# Mutating a minibinder against ureidoglycolate lyase

The binder covered a patch of ureidoglycolate lyase made up of a short stretch of strand and the loops around it. Acidic side chains lay beside a leucine on the strand, and prolines offered nonpolar surface on either side.

Target sequence: MNTLRIERLTRDAFAPFGDVIELDGARHYPINEGTTERYHDLAKVDVGTQGGRPLINVFRAQPRAWPIEIAMMERHPLGSQAFVPLSDAPYLIVVAPAGDLDPTGLRAFSTRGWQGVNYARGVWHHPLLALERVSDFLVVDRGGEGPNCDELALPQTWRLERESFETADV

Starting binder, 70 residues: LIVIVETEADYRRARREWEGVTPLNAFVRYRLYQGDDPAEMNRLMAGHRAILRVYAKAMWDYKQREAARQ

The two are predicted to dock like this:
């Protein structure tokens, strides 16, 4: 069976892979004499290894057509990578635990609203999978010397189906 | 390229070769991101991807056969 079920993105489900960046459920409190609400510490940005520094990028992703084929994964061994959507268009997330890439550990998630993610260092993930329309993402990742992207081909192709996305809401 | 994995020794050998390609590909990707000869870097990455898939499939198929025997 090469079809991967799409789950709803939640902090609890995503915890082995990193952070979910969203306001709901976050610690927050007023600042600036009550005129601003600070939502605190949404993600553990980790980019300092080997003299790294944070970069702010924008990724502009083209929407993918169904069914979506998953044939490779990548990881960043020297740092985390955060994606904050600049729109409320849904997108998909495919991950596997850090360490050896084990295809039986693949998980797929769909987002709601403005949910972002921060992939922890070394977590396997698929590149952006935007849905519906061209979507921009603020990306915080590592700048530094040397390689920081391992890519592995999967032994087979896994598929994401529109029907699974449409029913992921339970 | 044909990779045959029938024994645990074959698996370990295949894994060692597979692990050797990953850092080569990562270095080529880094050069690509630095703007270094994009046509050549993309060609090398395509070759690395093809090799990685063959090894990944052979190792996976072996582990599936081993799991089915239990």
């Amino acid at each position: 069976m090469n079809t991967l079920r799409i789950e709803r993105l939640t902090r609890d489900a995503f915890a082995p892979f990193g952070d979910v960046i969203e306001l709901d459920g976050a610690r927050h409190y007023p600042i600036n004499e009550g005129t601003t609400e600070r939502y605190h510490d949404l993600a553990k940005v980790d980019v300092g290894t080997q003299g790294g520094r944070p970069l702010i990028n924008v990724f502009r992703a083209q929407p993918r057509a169904w069914p979506i084929e998953i044939a490779m994964m990548e990881r960043h061994p020297l740092g985390s990578q955060a994606f904050v959507p600049l729109s409320d268009a849904p997108y998909l997330i495919v991950v596997a635990p850090a360490g050896d890439l084990d295809p039986t550990g693949l998980r797929a998630f769909s987002t709601r609203g403005w949910q972002g993610v921060n992939y922890a260092r070394g977590v396997w993930h698929h590149p952006l999978l935007a849905l519906e329309r061209v979507s921009d993402f603020l990306v915080v990742d590592r700048g530094g010397e040397g390689p920081n992207c391992d890519e592995l081909a999967l032994p087979q192709t896994w598929r994401l189906e529109r029907e699974s996305f449409e029913t992921a809401d339970v | 390229l044909i990779v045959i994995v029938e024994t645990e020794a074959d698996y370990r050998r295949a894994r060692r070769e597979w692990e050797g390609v990953t850092p080569l590909n990562a270095f080529v990707r880094y050069r690509l991101y630095q703007g270094d000869d994009p046509a050549e870097m993309n060609r090398l990455m395509a070759g690395h991807r093809a090799i990685l898939r063959v090894y990944a499939k052979a190792m996976w198929d072996y582990k599936q056969r081993e799991a089915a025997r239990q």

In the starting design, helix 1 placed W18 and T22 against target L152, and F27 and Y30 against target P147. Its R15 formed a salt bridge with target D100, while R29 paired with target E74 and E151. From helix 2, R49 also reached target E151, A56 lay against target P155, and W60 covered target P103, T104 and P155.

All structures and outcomes here are computed predictions, untested by experiment. Every mutation was in the binder, and each variant was built on the running best and compared with it.

## Variant 1: T22A

Predicted affinity following T22A turned out lower. The threonine in helix 1 had rested against target D150 and L152, whereas alanine only grazed L152. The smaller side chain probably left the site underfilled in this design, and threonine was kept.

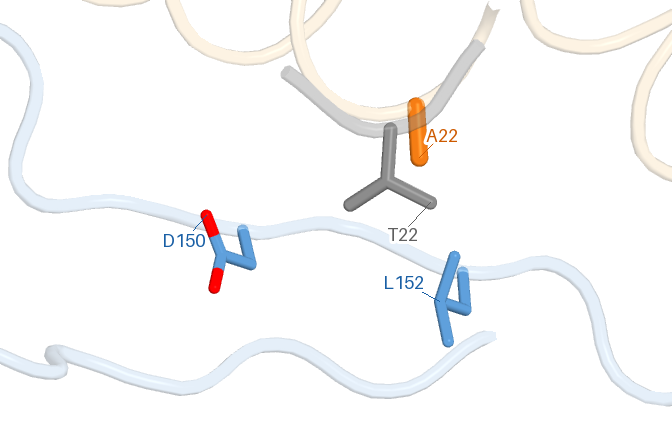
Binder T22A beside target D150 and L152, with the old side chain gray, the new one orange and target residues blue. The close-ups each come from a single predicted structure, whose polar contacts are dashed; the text counts only contacts that most of the models share.

## Variant 2: T22I

Under T22I, predicted binding was essentially unaffected. Isoleucine, branched at the beta carbon like threonine, stayed against target L152 but lost the packing with D150. Its extra nonpolar surface may have offset that loss. The mutation was not adopted.

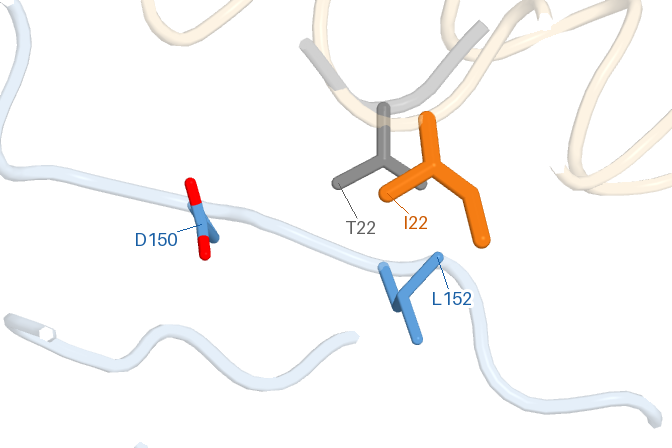
Binder T22I with target D150 and L152.

## Variant 3: R53K

R53K gave what was predicted to be a far poorer binder than the running best. The arginine in helix 2 had only brushed target A71, A153, L154 and T157, yet the lysine variant could not be placed reliably on the target. Such light contacts did not explain so large an effect from a mutation that preserved the charge.

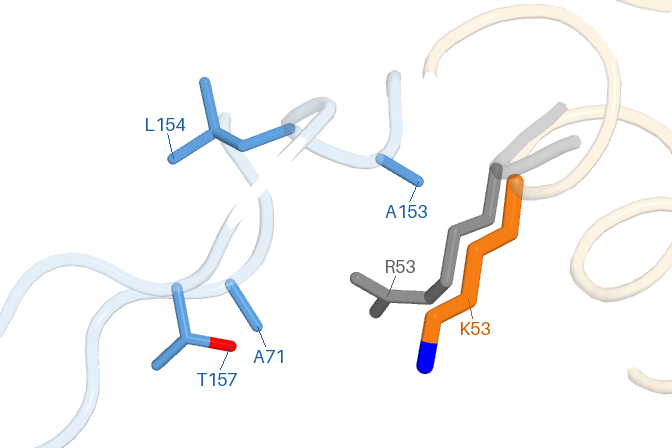
Binder R53K with target A71, A153, L154 and T157.

## Variant 4: Y30T

Y30T, compared with the running best, produced much looser predicted binding, and the binder's position became uncertain. The tyrosine in helix 1 had lain along target E145, G146 and P147, hydrogen bonding to E145 and to the backbone of G146. Threonine also carries a hydroxyl, but was probably too short to reach this loop.

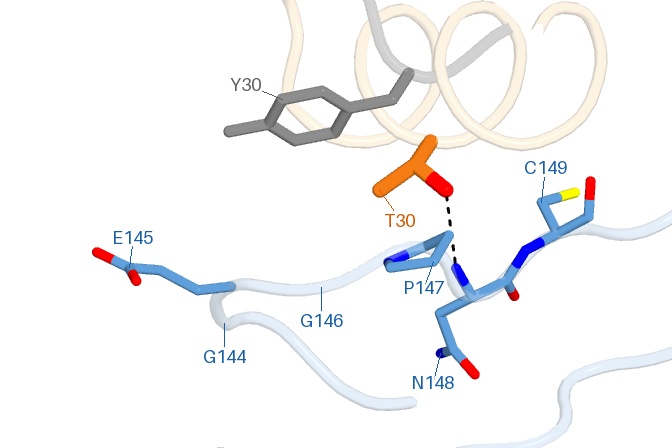
Binder Y30T with the target stretch from G144 to C149.

## Variant 5: W18R, Y30R, A39E, W60L

The short version for W18R, Y30R, A39E and W60L: much worse predicted binding, with no dependable model of the complex. Binder W18 had contacted target L152, Y30 the loop around target G146, and W60 target P103, T104 and P155. A39, in helix 2, had no lasting contact. Removing so much aromatic surface was a plausible cause, though no single mutation could be blamed.

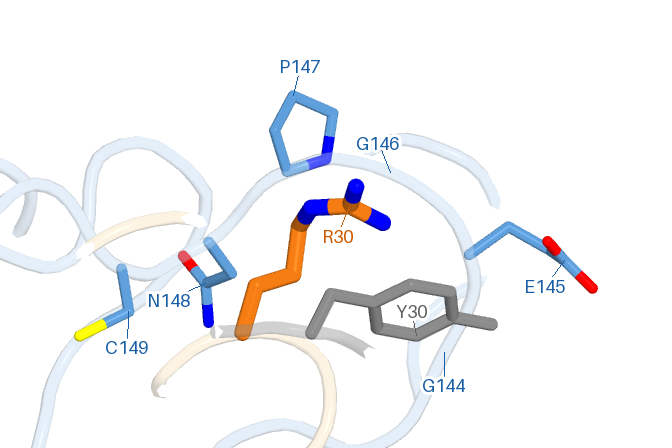
Binder Y30R with target residues G144 through C149.

## Variant 6: R15K, A26L, A56I, K57T

When R15K, A26L, A56I and K57T were modeled, the complex was strongly destabilized and had no well-defined arrangement. Binder R15 had paired with target D100, and A26 had skimmed target P147, C149 and D150. A56 had sat against target P155, which K57 touched lightly. Enlarging both alanines may have crowded the interface, but the effects could not be separated. The starting design remained the running best.

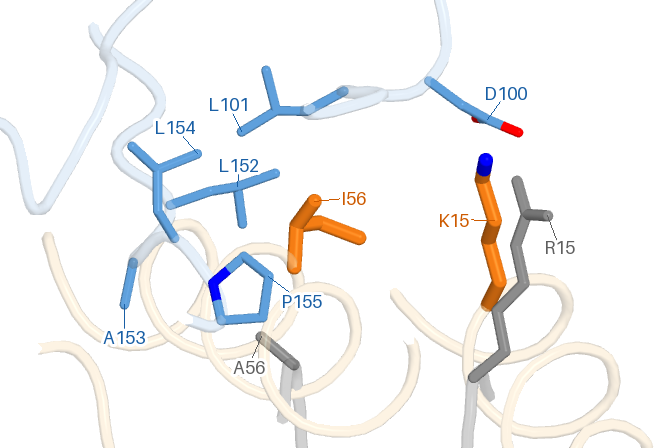
Binder A56I and R15K, overlaid on the earlier design's pose, with target D100, L101 and L152 through P155.

## Variant 7: W18Q, E19D, F27Q, R53K

Predicted affinity following W18Q, E19D, F27Q and R53K turned out higher. Binder Q18 still leaned on target L152, position 19 remained without a lasting contact, Q27 gave up target P147, and K53 just reached target A153. Elsewhere, binder T22 gained a backbone-to-backbone hydrogen bond with target E151. R29 lost its packing with target C149, and Y30 lost its hydrogen bond to target E145 and its packing with G146.

This pattern suggested that helix 1 had settled differently against the strand. R53K had been very harmful alone, so its effect apparently depended on the surrounding sequence. No individual mutation could be credited, and all four were carried forward in the new running best.

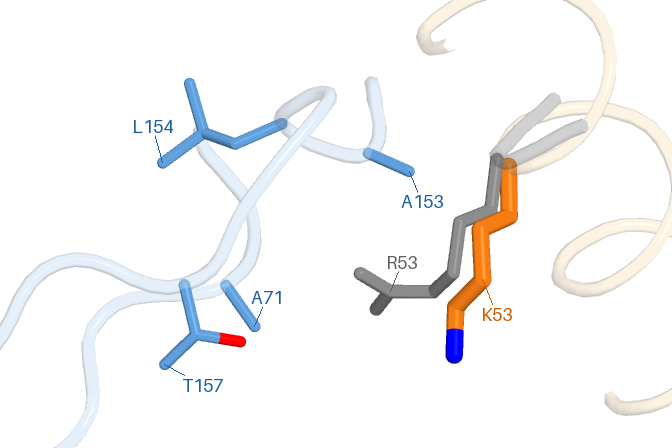
Binder R53K alongside target A71, A153, L154 and T157.

## Variant 8: T22W, P23H, N25Y, W60G

Under T22W, P23H, N25Y and W60G, predicted binding was far worse, and no trustworthy placement emerged. Binder T22 had fitted against target D150 and L152, with P23 lightly touching target P147, C149 and D150, and N25 grazing target E151. Bulky rings there could have pushed helix 1 off the strand, while glycine removed the side chain covering target P103, T104 and P155.

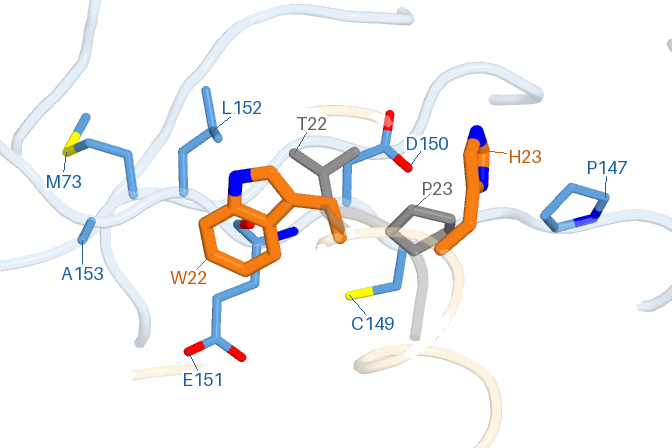
Binder T22W and P23H, overlaid on the earlier pose, with target M73, P147 and C149 through A153.

## Variant 9: A50P

A50P yielded a binder expected to be far poorer than the running best, with an unresolved position on the target. A50 had made no persistent target contact, so the cause was probably structural. Proline lacks the backbone NH needed for helical hydrogen bonding, and it may have distorted helix 2 next to binder R49, a partner of target E151.

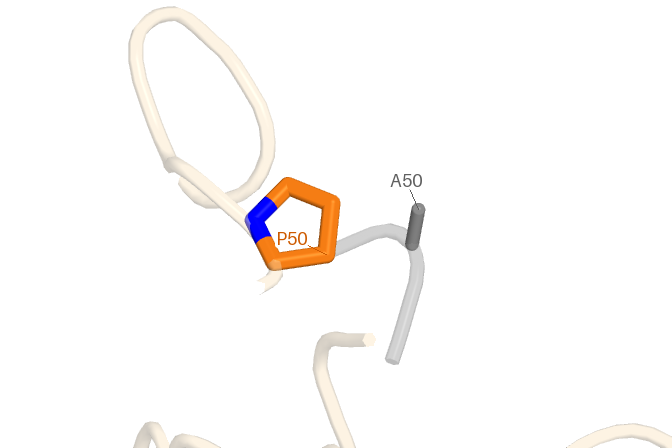
Binder A50P, overlaid on the earlier pose, with no target residue near enough to draw.

## Variant 10: R15N, T22R, A56M, W60I

R15N, T22R, A56M and W60I produced much looser modeled binding than the running best and left the docking uncertain. Asparagine removed the charge that had paired with target D100, and arginine brought a long side chain to the close approach at target D150 through L152. Helix 2 gained bulk at target P155 and lost the broad ring spanning P103, T104 and P155. Any of these changes could have contributed.

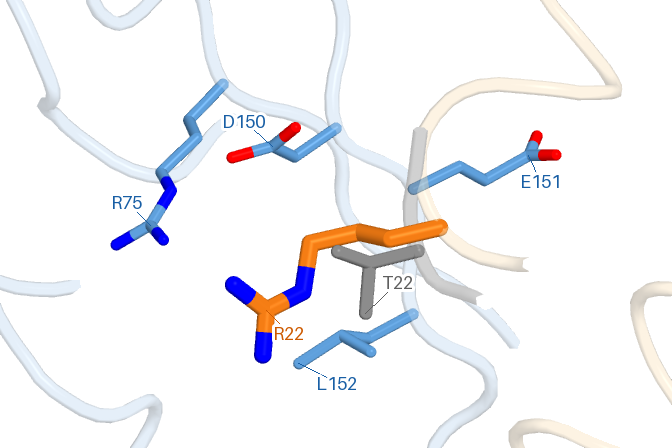
Binder T22R with target R75, D150, E151 and L152.

## Variant 11: N42H

The short version for N42H: little or no change in predicted binding. Neither asparagine nor histidine at this helix 2 position held a contact with the target, which probably accounted for the tolerance. N42 was retained.

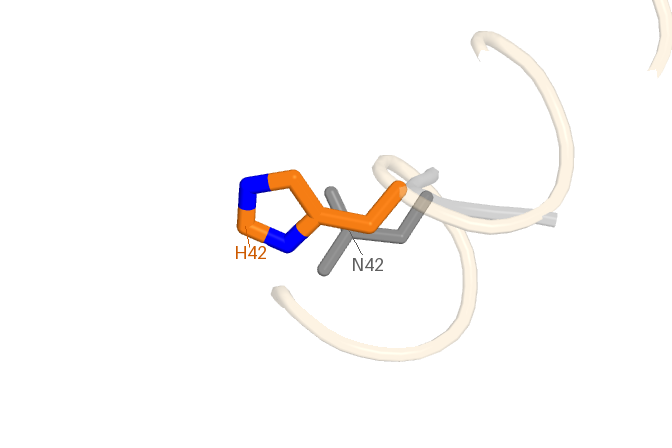
Binder N42H, with no target residue close enough to show.

## Variant 12: R15H, T22Y, R49K, A56Y

When R15H, T22Y, R49K and A56Y were modeled, the complex was greatly destabilized, with no clear binding geometry. Binder R15 and R49 had formed salt bridges with target D100 and E151, respectively. Histidine is mostly neutral and lysine lacks arginine's broad charged group, so those pairings may have suffered. The tyrosines may also have been too large for the spaces beside target L152 and P155.

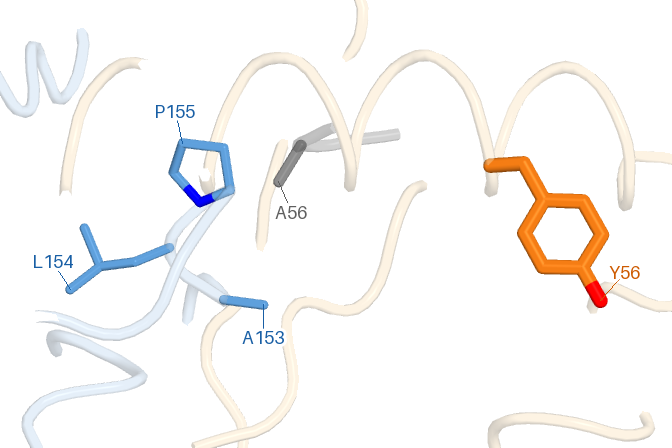
Binder A56Y, overlaid on the earlier pose, with target A153, L154 and P155.

## Variant 13: A56M

Computed affinity following A56M turned out lower. Methionine preserved the contact between helix 2 and target P155 and also reached target L101, so the contacts alone did not explain the decline. Confining a long, flexible side chain may have cost more than the added packing returned. Alanine stayed.

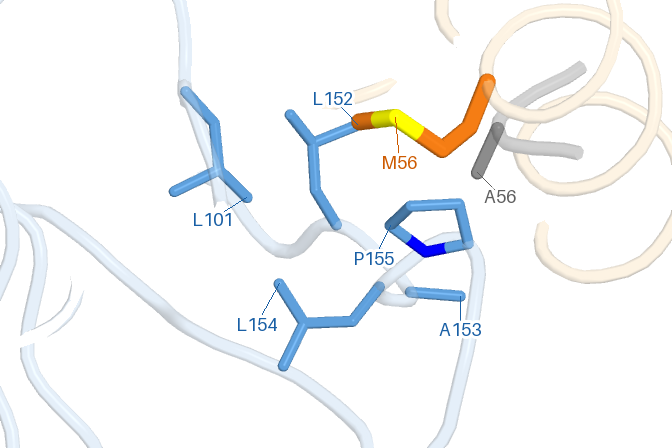
Binder A56M with target L101 and L152 through P155.

## Variant 14: A26L, R49D, L52G, K57L

Under A26L, R49D, L52G and K57L, binding was predicted to be far worse, and the binder had no reliable placement. In the running best, A26 lay against target C149, R49 paired with target E151, L52 met target L152, and K57 grazed target P155. Aspartate would be expected to repel E151, while glycine removes nonpolar packing and tends to loosen a helix. Neither explanation was tested alone.

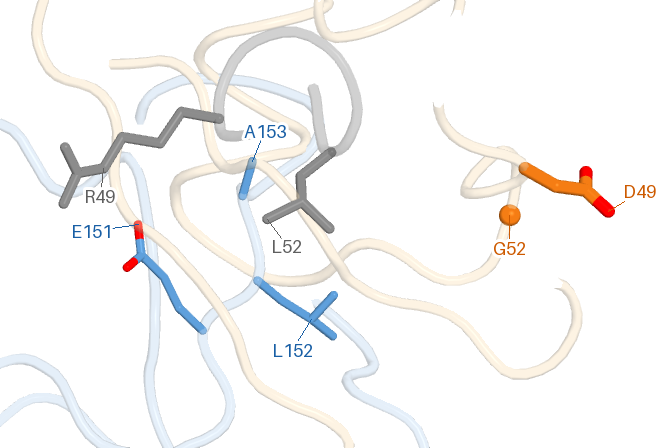
Binder L52G and R49D, overlaid on the earlier pose, with target E151, L152 and A153.

## Variant 15: R15D, N25H, R49K, L52I

R15D, N25H, R49K and L52I made for a much poorer predicted binder than the running best, with its orientation left in doubt. R15D put a negative charge where arginine had paired with target D100, a plausible source of repulsion. The other mutations altered a faint contact and a salt bridge at target E151 and reshaped the side chain against target L152. Their shares of the loss were unknown.

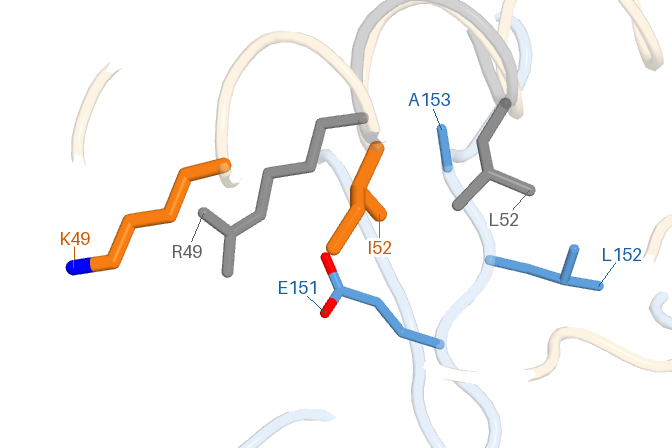
Binder L52I and R49K, overlaid on the earlier pose, with target E151, L152 and A153.

## Variant 16: R15L, T22I, K53M, K57R

R15L, T22I, K53M and K57R, compared with the running best, produced far looser predicted binding and no convincing complex. Leucine could not replace the salt bridge to target D100, which may have mattered more than the glancing contacts of K53 and K57 with target A153 and P155. T22I had been neutral earlier, but that was before position 22 gained its backbone bond to target E151, so it could not be cleared.

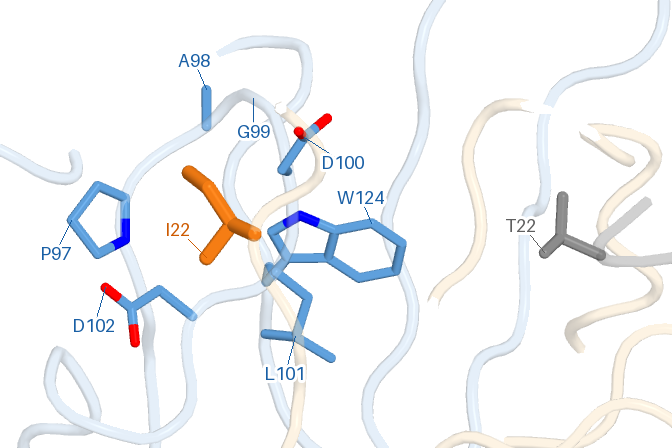
Binder T22I, overlaid on the earlier pose, with target P97 through D102 and W124.

## Variant 17: Q18M

The short version for Q18M: much worse binding was predicted. Glutamine and methionine both rested against target L152 from helix 1, so the contacts offered no explanation. Although methionine is ordinarily a good partner for leucine, the polar amide may have suited this location better in the running best. Variant 7 kept its place.

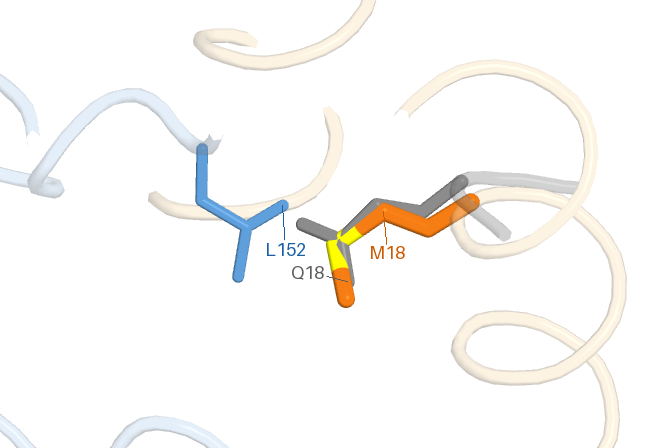
Binder Q18M with target L152.

## Variant 18: T22A

When T22A was modeled on the variant 7 sequence, the complex was greatly stabilized. Alanine retained threonine's packing against target D150 and L152 and the backbone hydrogen bond with E151, so the contacts at this position did not themselves explain the gain.

In the starting design, the same mutation had lost packing and lowered predicted affinity. One reading was that helix 1 now sat close enough to the strand for a methyl group to fill the space more comfortably than threonine. T22A was carried forward in the new running best.

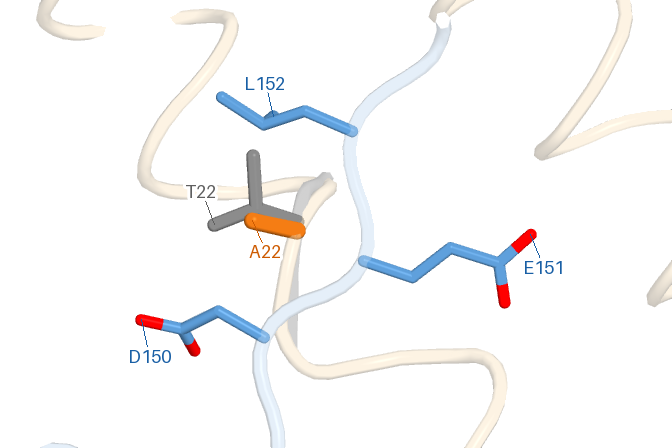
Binder T22A with target D150, E151 and L152.

## Variant 19: R15P, D19G, A22P, L52F

Predicted affinity following R15P, D19G, A22P and L52F turned out far lower, and the binder could not be positioned with any certainty. R15 had paired with target D100 while lying near the like-charged target R75, which binder D19 brushed. A22 had held the backbone bond to target E151. Two prolines and a glycine probably disrupted helix 1, and phenylalanine in helix 2 may have crowded target L152.

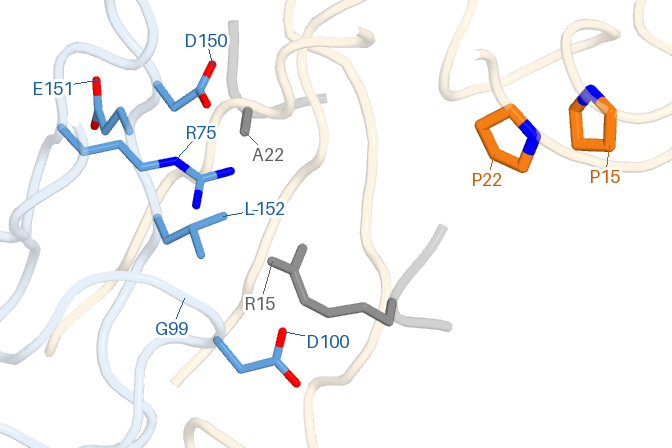
Binder A22P and R15P, overlaid on the earlier pose, with target R75, G99, D100 and D150 through L152.

## The final design

The overall best was variant 18, which carried W18Q, E19D, T22A, F27Q and R53K. It was predicted to bind far better than the starting design, and its interface was modeled with confidence.

Final sequence: LIVIVETEADYRRARREQDGVAPLNAQVRYRLYQGDDPAEMNRLMAGHRAILKVYAKAMWDYKQREAARQ

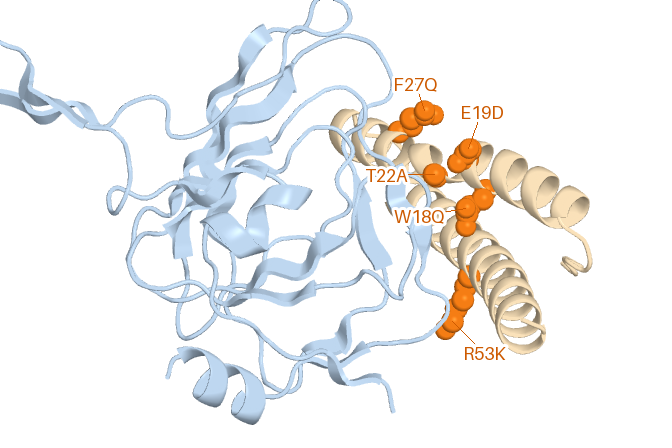
The whole final complex, with the target pale blue, the binder pale orange and the side chains that differ from the start as orange spheres.

## What this target wants from a binder

The predictions favored a close fit along the target strand from D150 to A153, with positive charges facing the acidic residues. Binder R29 and R49 paired with target E151, and R15 with target D100 despite the nearby target R75. Binder Q18 and L52 lay against target L152, K53 against target A153, and the broad ring of W60 across target P103, T104 and P155. Every variant that replaced R15, R49, L52 or W60 fared much worse, although each included other mutations, and R29 was never varied.

Small side chains were favored where the helices met the target: binder A22 at target D150 and L152, with its backbone bonded to E151; A26 at target C149; and A56 at target A153 and P155. Single mutations supported alanine at 56, glutamine over methionine at 18, and alanine at 22 only once the variant 7 mutations were present. Tyrosine was strongly preferred to threonine at binder position 30 in the starting design, although it was not among the main final contacts.

The predictions argued against proline within the helices, bulky replacements for the interface alanines, and acidic residues facing target D100 or E151. They also favored revisiting a mutation after the interface had shifted, since T22A and R53K each harmed the starting design and both belonged to the final one.